The target is limonene-1,2-epoxide hydrolase.

Target sequence: MPLLTSSVLVMSPLLPVSAAKWQASQQNFCSAAWHNRVMTSSHTPDSLVREFISLLVSRDLEAAAAMVTDDFEYDNVPMGKSFGQSAIRDTLNGFFSMCTGIDWEILRQTSSGTLESGTVLNERDDRVEIHGRWATLPVAGVFEIHDGKISLWRDYFDKQTIIDVMTPPAG

Starting minibinder sequence: MRSRSEELLEIIESALERAREHGGNIAPARSLLYVLARLAGVPLEEVDRLSTLEEVERFVERAAERLR

Predicted starting complex, target first:
């Protein structure tokens, strides 16, 4: 009793429930595959991109690479483009290896379309712990979604700011 | 133990190995090259002009010499 009642109260803000699932089985709504239907990040363009960013923050680059298309374009506008799943691994490998913390925050996000063909725009504070301090890179991102995977990730940011973030202090 | 310059150069070398494996695409390494240029006292505009892996390799070698 208390878990079910508490779970509904505690989980209502975070775990939306389909009507059929919550009526059929109360104990599996927290851990069953159905609760991930809304909580899984993969059923809308919005949730897909939130999942992608979360994987990067957790440094699960293999899982993040699996979320992009074979012809994926990764466009760091001040720096250049790279393509394919290896773009996730190659582009972030050097940068993440310099960081002791990754805390990217989506400040706002809007999306349109479907997983078959969708667009996501976000504004982020890409915070990293690097060279013994936390620093922030403000970013505006554009994503295109095709057939359930990300086909484009384009980040606009200030070139001098990323160089400053990555440069070790003089001493 | 290692200096920050030595650490950066190791990271850059790893990025260059990946560039060799992926057709010489230097875009993933470019931000690291800007950091190296700044530390070595080289104008950042030189990094803008780098377009091939061979050019990057020579740039890294020259910049590393300046940091010694």
């Amino acid at each position: 009793m208390p878990l079910l009642t508490s779970s509904v109260l505690v989980m209502s803000p975070l775990l939306p429930v389909s009507a059929a699932k919550w009526q059929a089985s109360q104990q599996n709504f927290c851990s069953a595959a159905w609760h991930n239907r809304v909580m899984t990040s993969s059923h809308t363009p919005d949730s897909l991109v939130r999942e992608f960013i979360s994987l990067l923050v957790s440094r699960d680059l293999e899982a993040a690479a699996a979320m992009v298309t074979d012809d994926f374009e990764y466009d760091n506008v001040p720096m250049g483009k790279s393509f394919g799943q290896s773009a996730i691994r190659d582009t972030l490998n050097g940068f993440f290896s310099m960081c002791t913390g990754i805390d990217w925050e989506i400040l706002r996000q809007t999306s349109s379309g479907t997983l078959e063909s969708g667009t996501v725009l976000n504004e982020r504070d890409d915070r990293v712990e690097i060279h013994g301090r936390w620093a922030t890179l403000p970013v505006a991102g554009v994503f295109e979604i095709h057939d359930g995977k990300i086909s484009l990730w384009r980040d606009y940011f200030d070139k001098q700011t990323i160089i400053d973030v990555m440069t070790p202090p003089a001493g | 133990m290692r200096s920050r310059s030595e650490e950066l150069l190791e990271i850059i070398e790893s990025a260059l190995e990946r560039a060799r494996e992926h057709g010489g695409n230097i875009a993933p390494a470019r931000s690291l090259l800007y950091v190296l240029a700044r530390l070595a006292g080289v104008p950042l505009e030189e990094v803008d002009r780098l377009s091939t892996l061979e050019e990057v390799e020579r740039f890294v070698e020259r910049a590393a010499e300046r940091l010694r």

Every structure and outcome we discuss comes from computation, with nothing measured in an experiment.

## Candidate 1: N25Q/D48V

We begin with N25Q/D48V, and the modelled interface deteriorates. In the starting binder, loop residue N25 only grazes the target's K81 and S82, while D48, on helix 3, forms a salt bridge with the target's K159. The candidate has no reliable pose, so we cannot read its contacts. Valine cannot keep that salt bridge, which is a plausible cause, but the longer glutamine could also contribute. We keep the starting design.

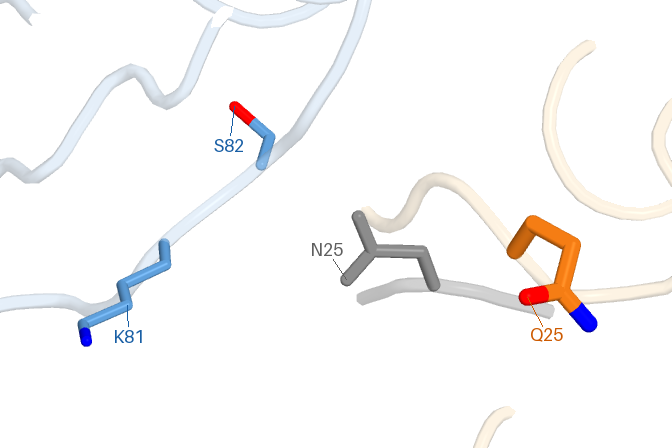
N25Q near target K81 and S82, overlaid on the earlier design's pose, with the old side chain gray, the new one orange and target residues blue. In every panel, a dashed line is a polar contact in that particular model; the description keeps to bonds found in a majority of the models.

## Candidate 2: R18Q/P28T

With R18Q/P28T, the modelled interface also deteriorates. The binder's R18, on helix 1, makes a salt bridge with target D90, and its P28, on helix 2, rests against target S82, D90 and T91. Glutamine removes the charge, and threonine gives up proline's rigid ring. Either could matter, and the candidate's placement is too uncertain to tell us which.

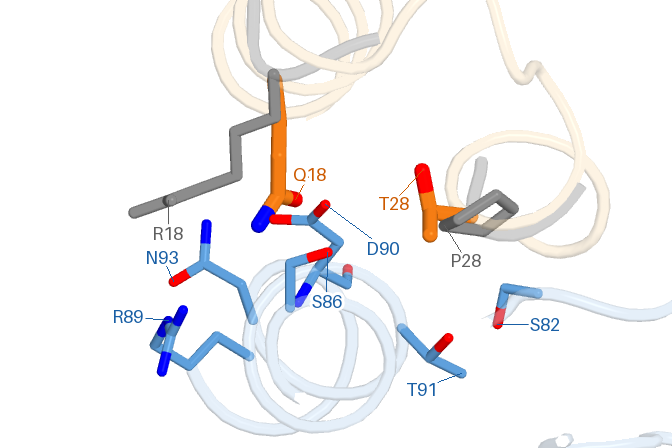
R18Q/P28T laid onto the earlier design's pose, with target residues including S82, D90 and T91.

## Candidate 3: S14E/A15K

Next comes S14E/A15K, on helix 1, and the modelled interface improves greatly. The binder's A15 has no stable partner, but lysine there hydrogen-bonds to the target backbone at D90 and T91. Binder position 14 goes from brushing target N93 to having no lasting contact.

Elsewhere, the binder's N25 gains a hydrogen bond to target S82, while its H22 and L32 lose their packing against target S86 and G94, respectively. Lysine's reach and its ability to donate hydrogen bonds offer a likely explanation, though neither replacement is tested alone. We carry both forward.

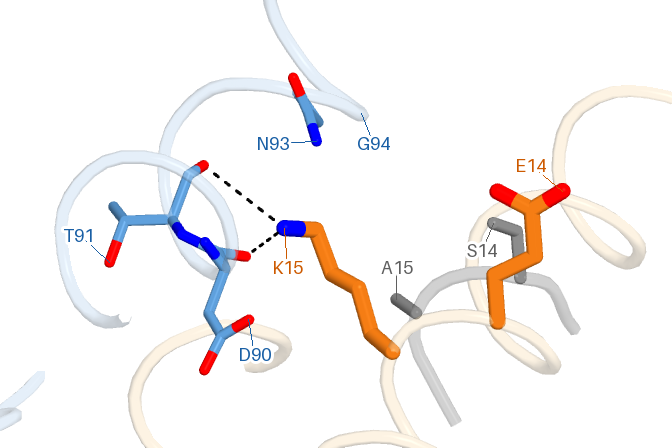
S14E/A15K beside target D90, T91, N93 and G94.

## Candidate 4: Y34I

Y34I makes the modelled interface deteriorate sharply. In the best design so far, this helix 2 tyrosine lies against the target's M79, K159 and I163 and hydrogen-bonds to K159. Isoleucine is hydrophobic but shorter, with neither ring nor hydroxyl, and the candidate finds no dependable pose. Hydrophobicity alone appears insufficient here.

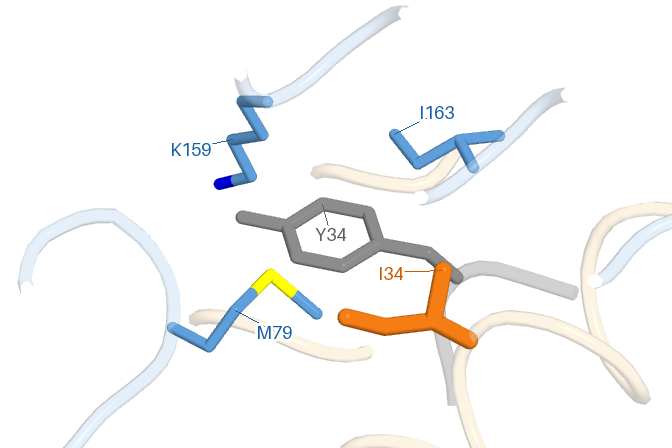
Y34I with target M79, K159 and I163.

## Candidate 5: R18N/Y34V

For R18N/Y34V, we again see a large deterioration of the modelled interface. Asparagine cannot reproduce the salt bridge to target D90, and valine offers much less surface than tyrosine to target M79, K159 and I163. No trustworthy pose emerges. The previous candidate makes binder position 34 a suspect, but this pair does not separate the effects.

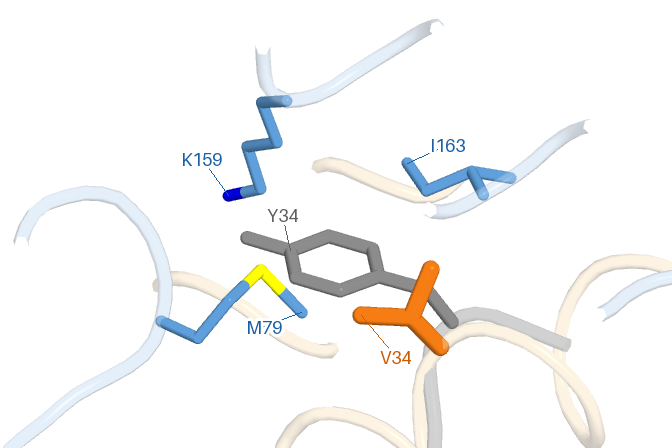
Y34V beside target M79, K159 and I163.

## Candidate 6: R38Y

Now take R38Y: the modelled interface deteriorates severely. The binder's R38, on helix 2, forms a salt bridge with target D164 and leans on target T167. Tyrosine keeps a large side chain but has no positive charge, and the model cannot place this candidate with confidence. That suggests bulk is no substitute for the charge pair.

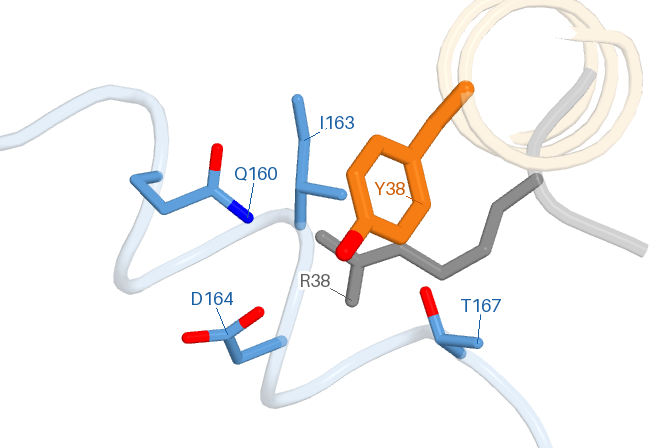
R38Y among target Q160, I163, D164 and T167.

## Candidate 7: R38E

At the same position, R38E also causes the modelled interface to deteriorate greatly. Glutamate would put a negative charge near the target's D164, where we would expect repulsion, although there is no reliable pose to confirm it. Both replacements fit the idea that this site favors a long, positively charged side chain.

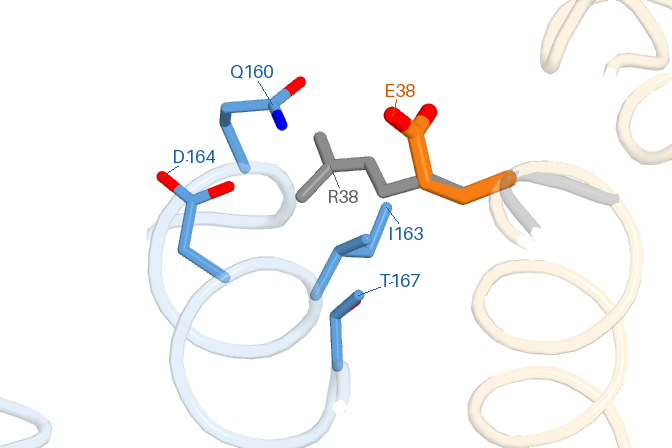
R38E laid onto the earlier design's pose, near target Q160, I163, D164 and T167.

## Candidate 8: L32V/D48F

With L32V/D48F, the modelled interface deteriorates markedly. The binder's L32, on helix 2, touches target M166, and valine shortens its reach. Phenylalanine at binder position 48 removes the charge that pairs with target K159. The resulting pose is uncertain. Both candidates lacking D48 have fared poorly, which hints that its salt bridge matters, but each carries another replacement too.

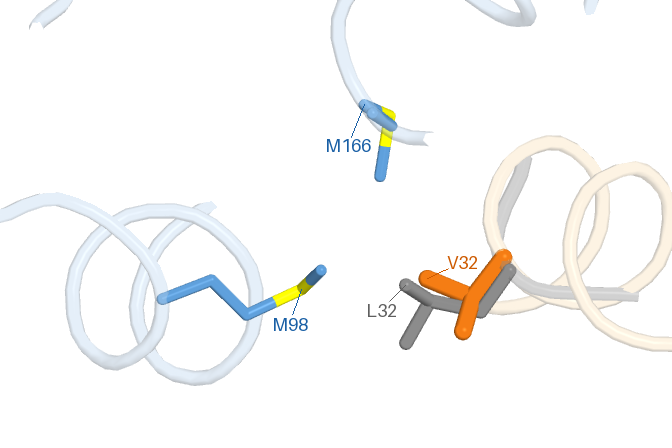
L32V overlaid on the earlier design's pose, with target M98 and M166.

## Candidate 9: Y34D

Y34D brings a steep deterioration of the modelled interface. This time we can inspect the contacts: aspartate forms a salt bridge with target K159 and still touches I163, but loses M79. Farther away, the binder's R18 stops packing against target D90, and its H22 loses a hydrogen bond to that same residue. A new salt bridge apparently cannot make up for the broad surface of the tyrosine ring, which isoleucine and valine also lack.

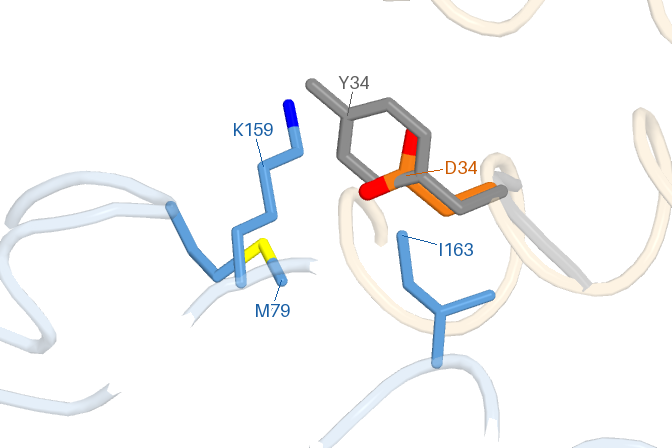
Y34D next to target M79, K159 and I163.

## Candidate 10: S31V

With S31V, the modelled interface improves. Serine at this helix 2 position sits against the target's M79 and M166, so a small polar group faces hydrophobic neighbors. Valine keeps those contacts and also reaches target I162. Its branched, nonpolar side chain probably fills this patch better. The replacement joins S14E/A15K in the best design so far.

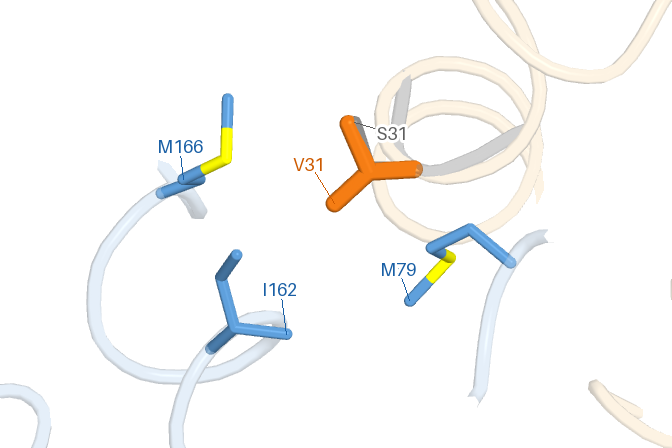
S31V among target M79, I162 and M166.

## Candidate 11: R30E

One residue away, R30E makes the modelled interface deteriorate heavily. The binder's R30 lies along target M79 and hydrogen-bonds to its backbone. Glutamate is shorter, reverses the charge and cannot donate that bond. Those are reasonable explanations, but without a credible pose we cannot choose among them.

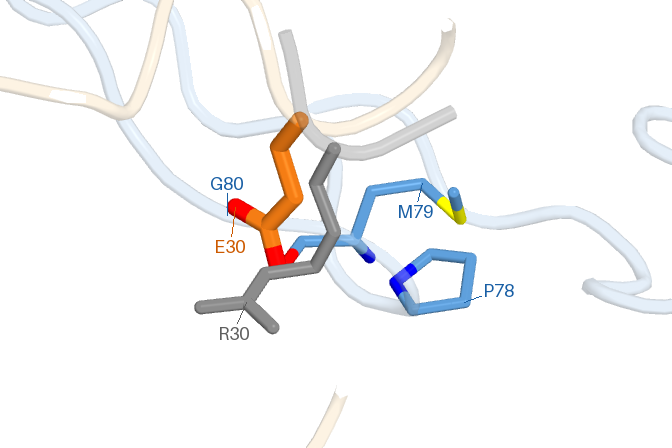
R30E near target P78, M79 and G80.

## Candidate 12: R18Y

R18Y leaves the modelled interface about the same. In the best design so far, R18 packs against target D90 without its earlier salt bridge, and tyrosine does likewise. The binder's K15 trades its hydrogen bond to the target's T91 backbone for one to N93, while binder H22 and N25 lose hydrogen bonds to target D90 and S82, respectively. The rearrangement brings no net benefit, so arginine stays.

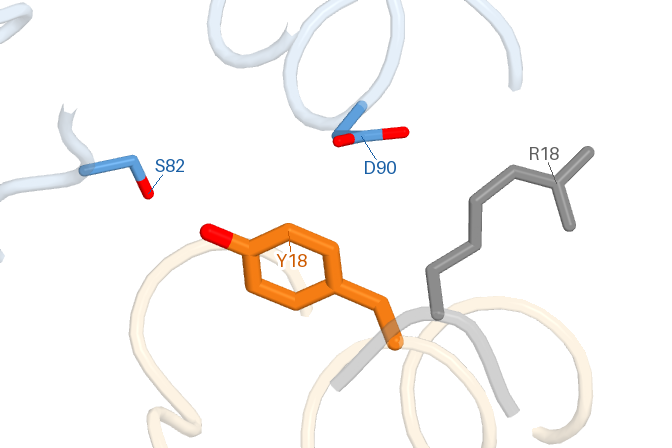
R18Y with target S82 and D90.

## Candidate 13: L39M

After L39M, the modelled interface is essentially unchanged. Leucine at this helix 2 position rests on the target's P168, and so does methionine. Either hydrophobic side chain seems able to cover the proline ring, and we retain leucine.

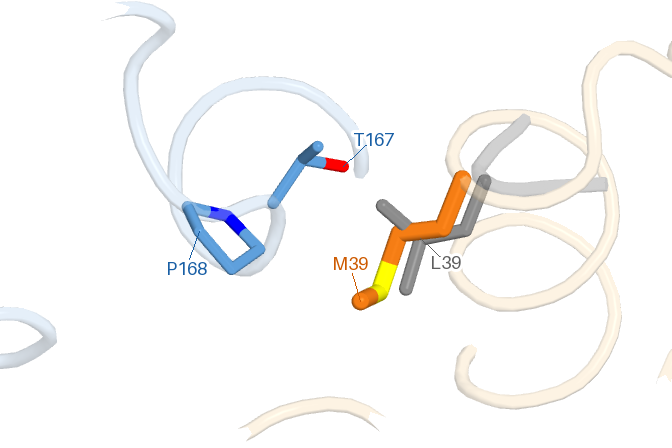
L39M beside target T167 and P168.

## Candidate 14: H22Y/N25Y

Turning to the binder's loop, H22Y/N25Y makes the modelled interface deteriorate greatly. H22 hydrogen-bonds to target S86 and D90, and N25 to target S82 and the backbone of K81. Neither tyrosine holds a persistent contact.

The losses spread: binder I11 and P28 stop packing against target G94 and D90, respectively, and binder K15 loses its bond to the target's T91 backbone. We can infer that this polar patch suits smaller hydrogen-bonding side chains, though we cannot divide the blame between the replacements.

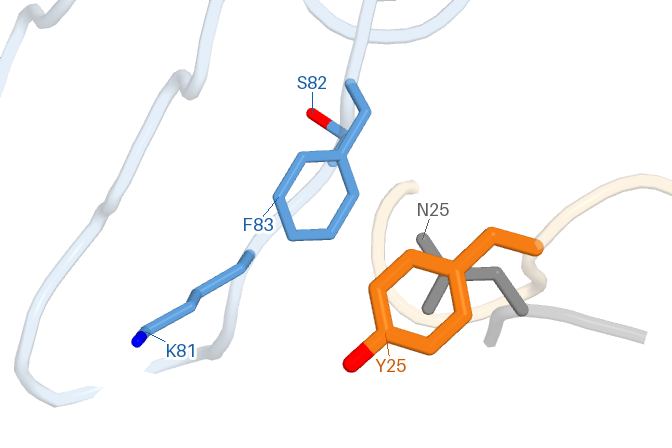
N25Y near target K81, S82 and F83.

## Candidate 15: L32F/L44Y

With L32F/L44Y, the modelled interface holds roughly level. The binder's L32 now only skims target M98 and M166, whereas phenylalanine packs against both, along with G94 and F95. On helix 3, L44 lightly brushes target Q160 and I163, whereas tyrosine hydrogen-bonds to the first and lies against the second. Binder K15 loses its bond to the target's T91 backbone. The contacts do not clearly explain why the added packing brings no gain, and neither replacement is kept.

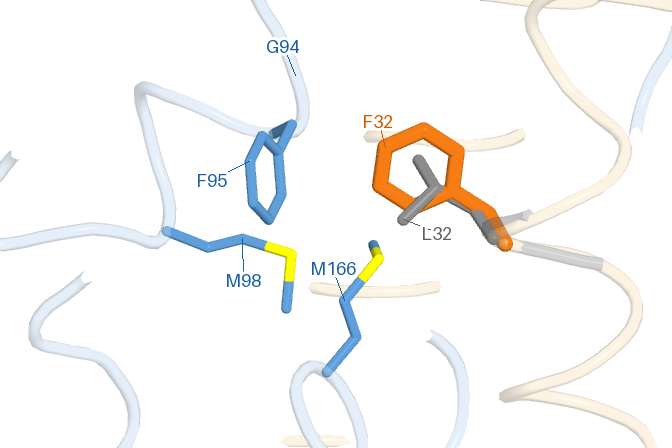
L32F among target G94, F95, M98 and M166.

## Candidate 16: R18A

R18A produces little change in the modelled interface. Arginine packs against target D90, while alanine scarcely reaches it, so that packing seems dispensable in this design. This shifts suspicion toward P28T and Y34V in the earlier pairs, with a caveat: those were made when the binder's R18 still formed its salt bridge. The best design so far stands.

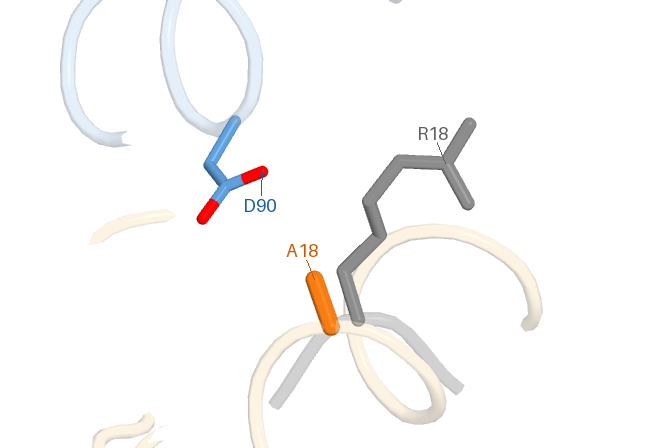
R18A beside target D90.

## Candidate 17: R4P/R18A

Combine the replacements R4P/R18A, and the modelled interface again stays about level. Proline at binder position 4 contacts target P168, as arginine does, while alanine at 18 only grazes target D90. Proline often disrupts helices, but it may be tolerated this close to the start of helix 1. We carry neither forward.

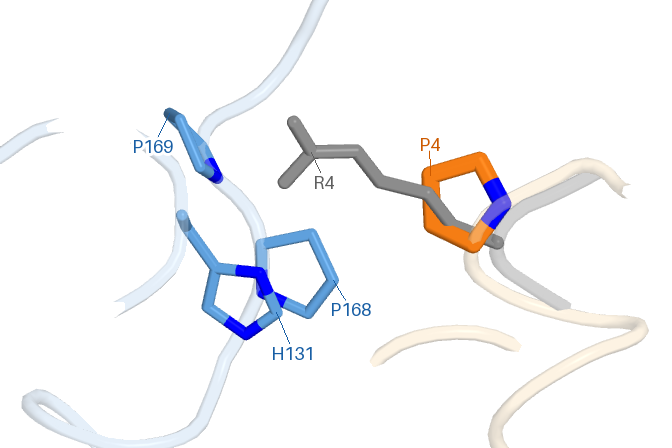
R4P with target H131, P168 and P169.

## Candidate 18: L44Y

L44Y on its own leaves the modelled interface much as it is. Tyrosine again turns leucine's glancing contacts into a hydrogen bond with target Q160 and packing against I163. Those contacts do not explain the flat outcome, and they remind us that touching more of the target need not improve a design. Leucine stays.

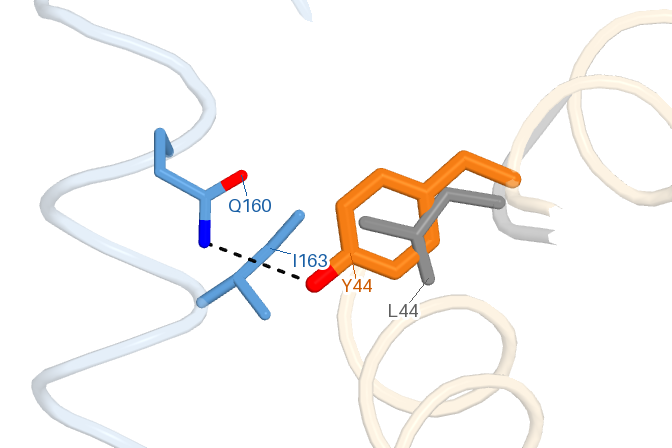
L44Y next to target Q160 and I163.

## The best design and what the target wants

The best design overall carries S14E/A15K/S31V. Its modelled interface is greatly improved over the start and is predicted with confidence.

Final sequence: MRSRSEELLEIIEEKLERAREHGGNIAPARVLLYVLARLAGVPLEEVDRLSTLEEVERFVERAAERLR

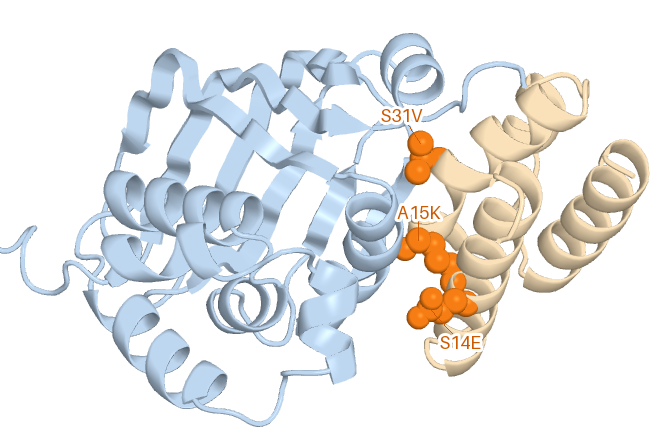
The whole final complex, with the target pale blue, the binder pale orange and the S14E/A15K/S31V side chains as orange spheres.

So what do the predictions favor? Along binder helix 2, they favor a compact hydrophobic residue, V31, against target M79, I162 and M166, and the broad ring of Y34 across target M79, K159 and I163. The binder's V35 and L39 extend that packing toward target P168, and its I11, on helix 1, covers target G94 and M98.

Around this core, they favor positive side chains at binder positions 30 and 38, facing the target's M79 backbone and D164. With evidence only from paired replacements, they also favor binder K15 reaching the target backbone at D90 and T91, the loop's hydrogen-bonding H22 and N25, the neighboring P28, and an acidic D48 opposite target K159.

Binder positions 4, 18, 32, 39 and 44 accept certain replacements without a predicted gain. The changes to avoid, according to these models, are trading the binder's Y34 ring for a smaller side chain, removing the positive charge at 38, reversing it at 30, and putting bulky aromatics at both 22 and 25.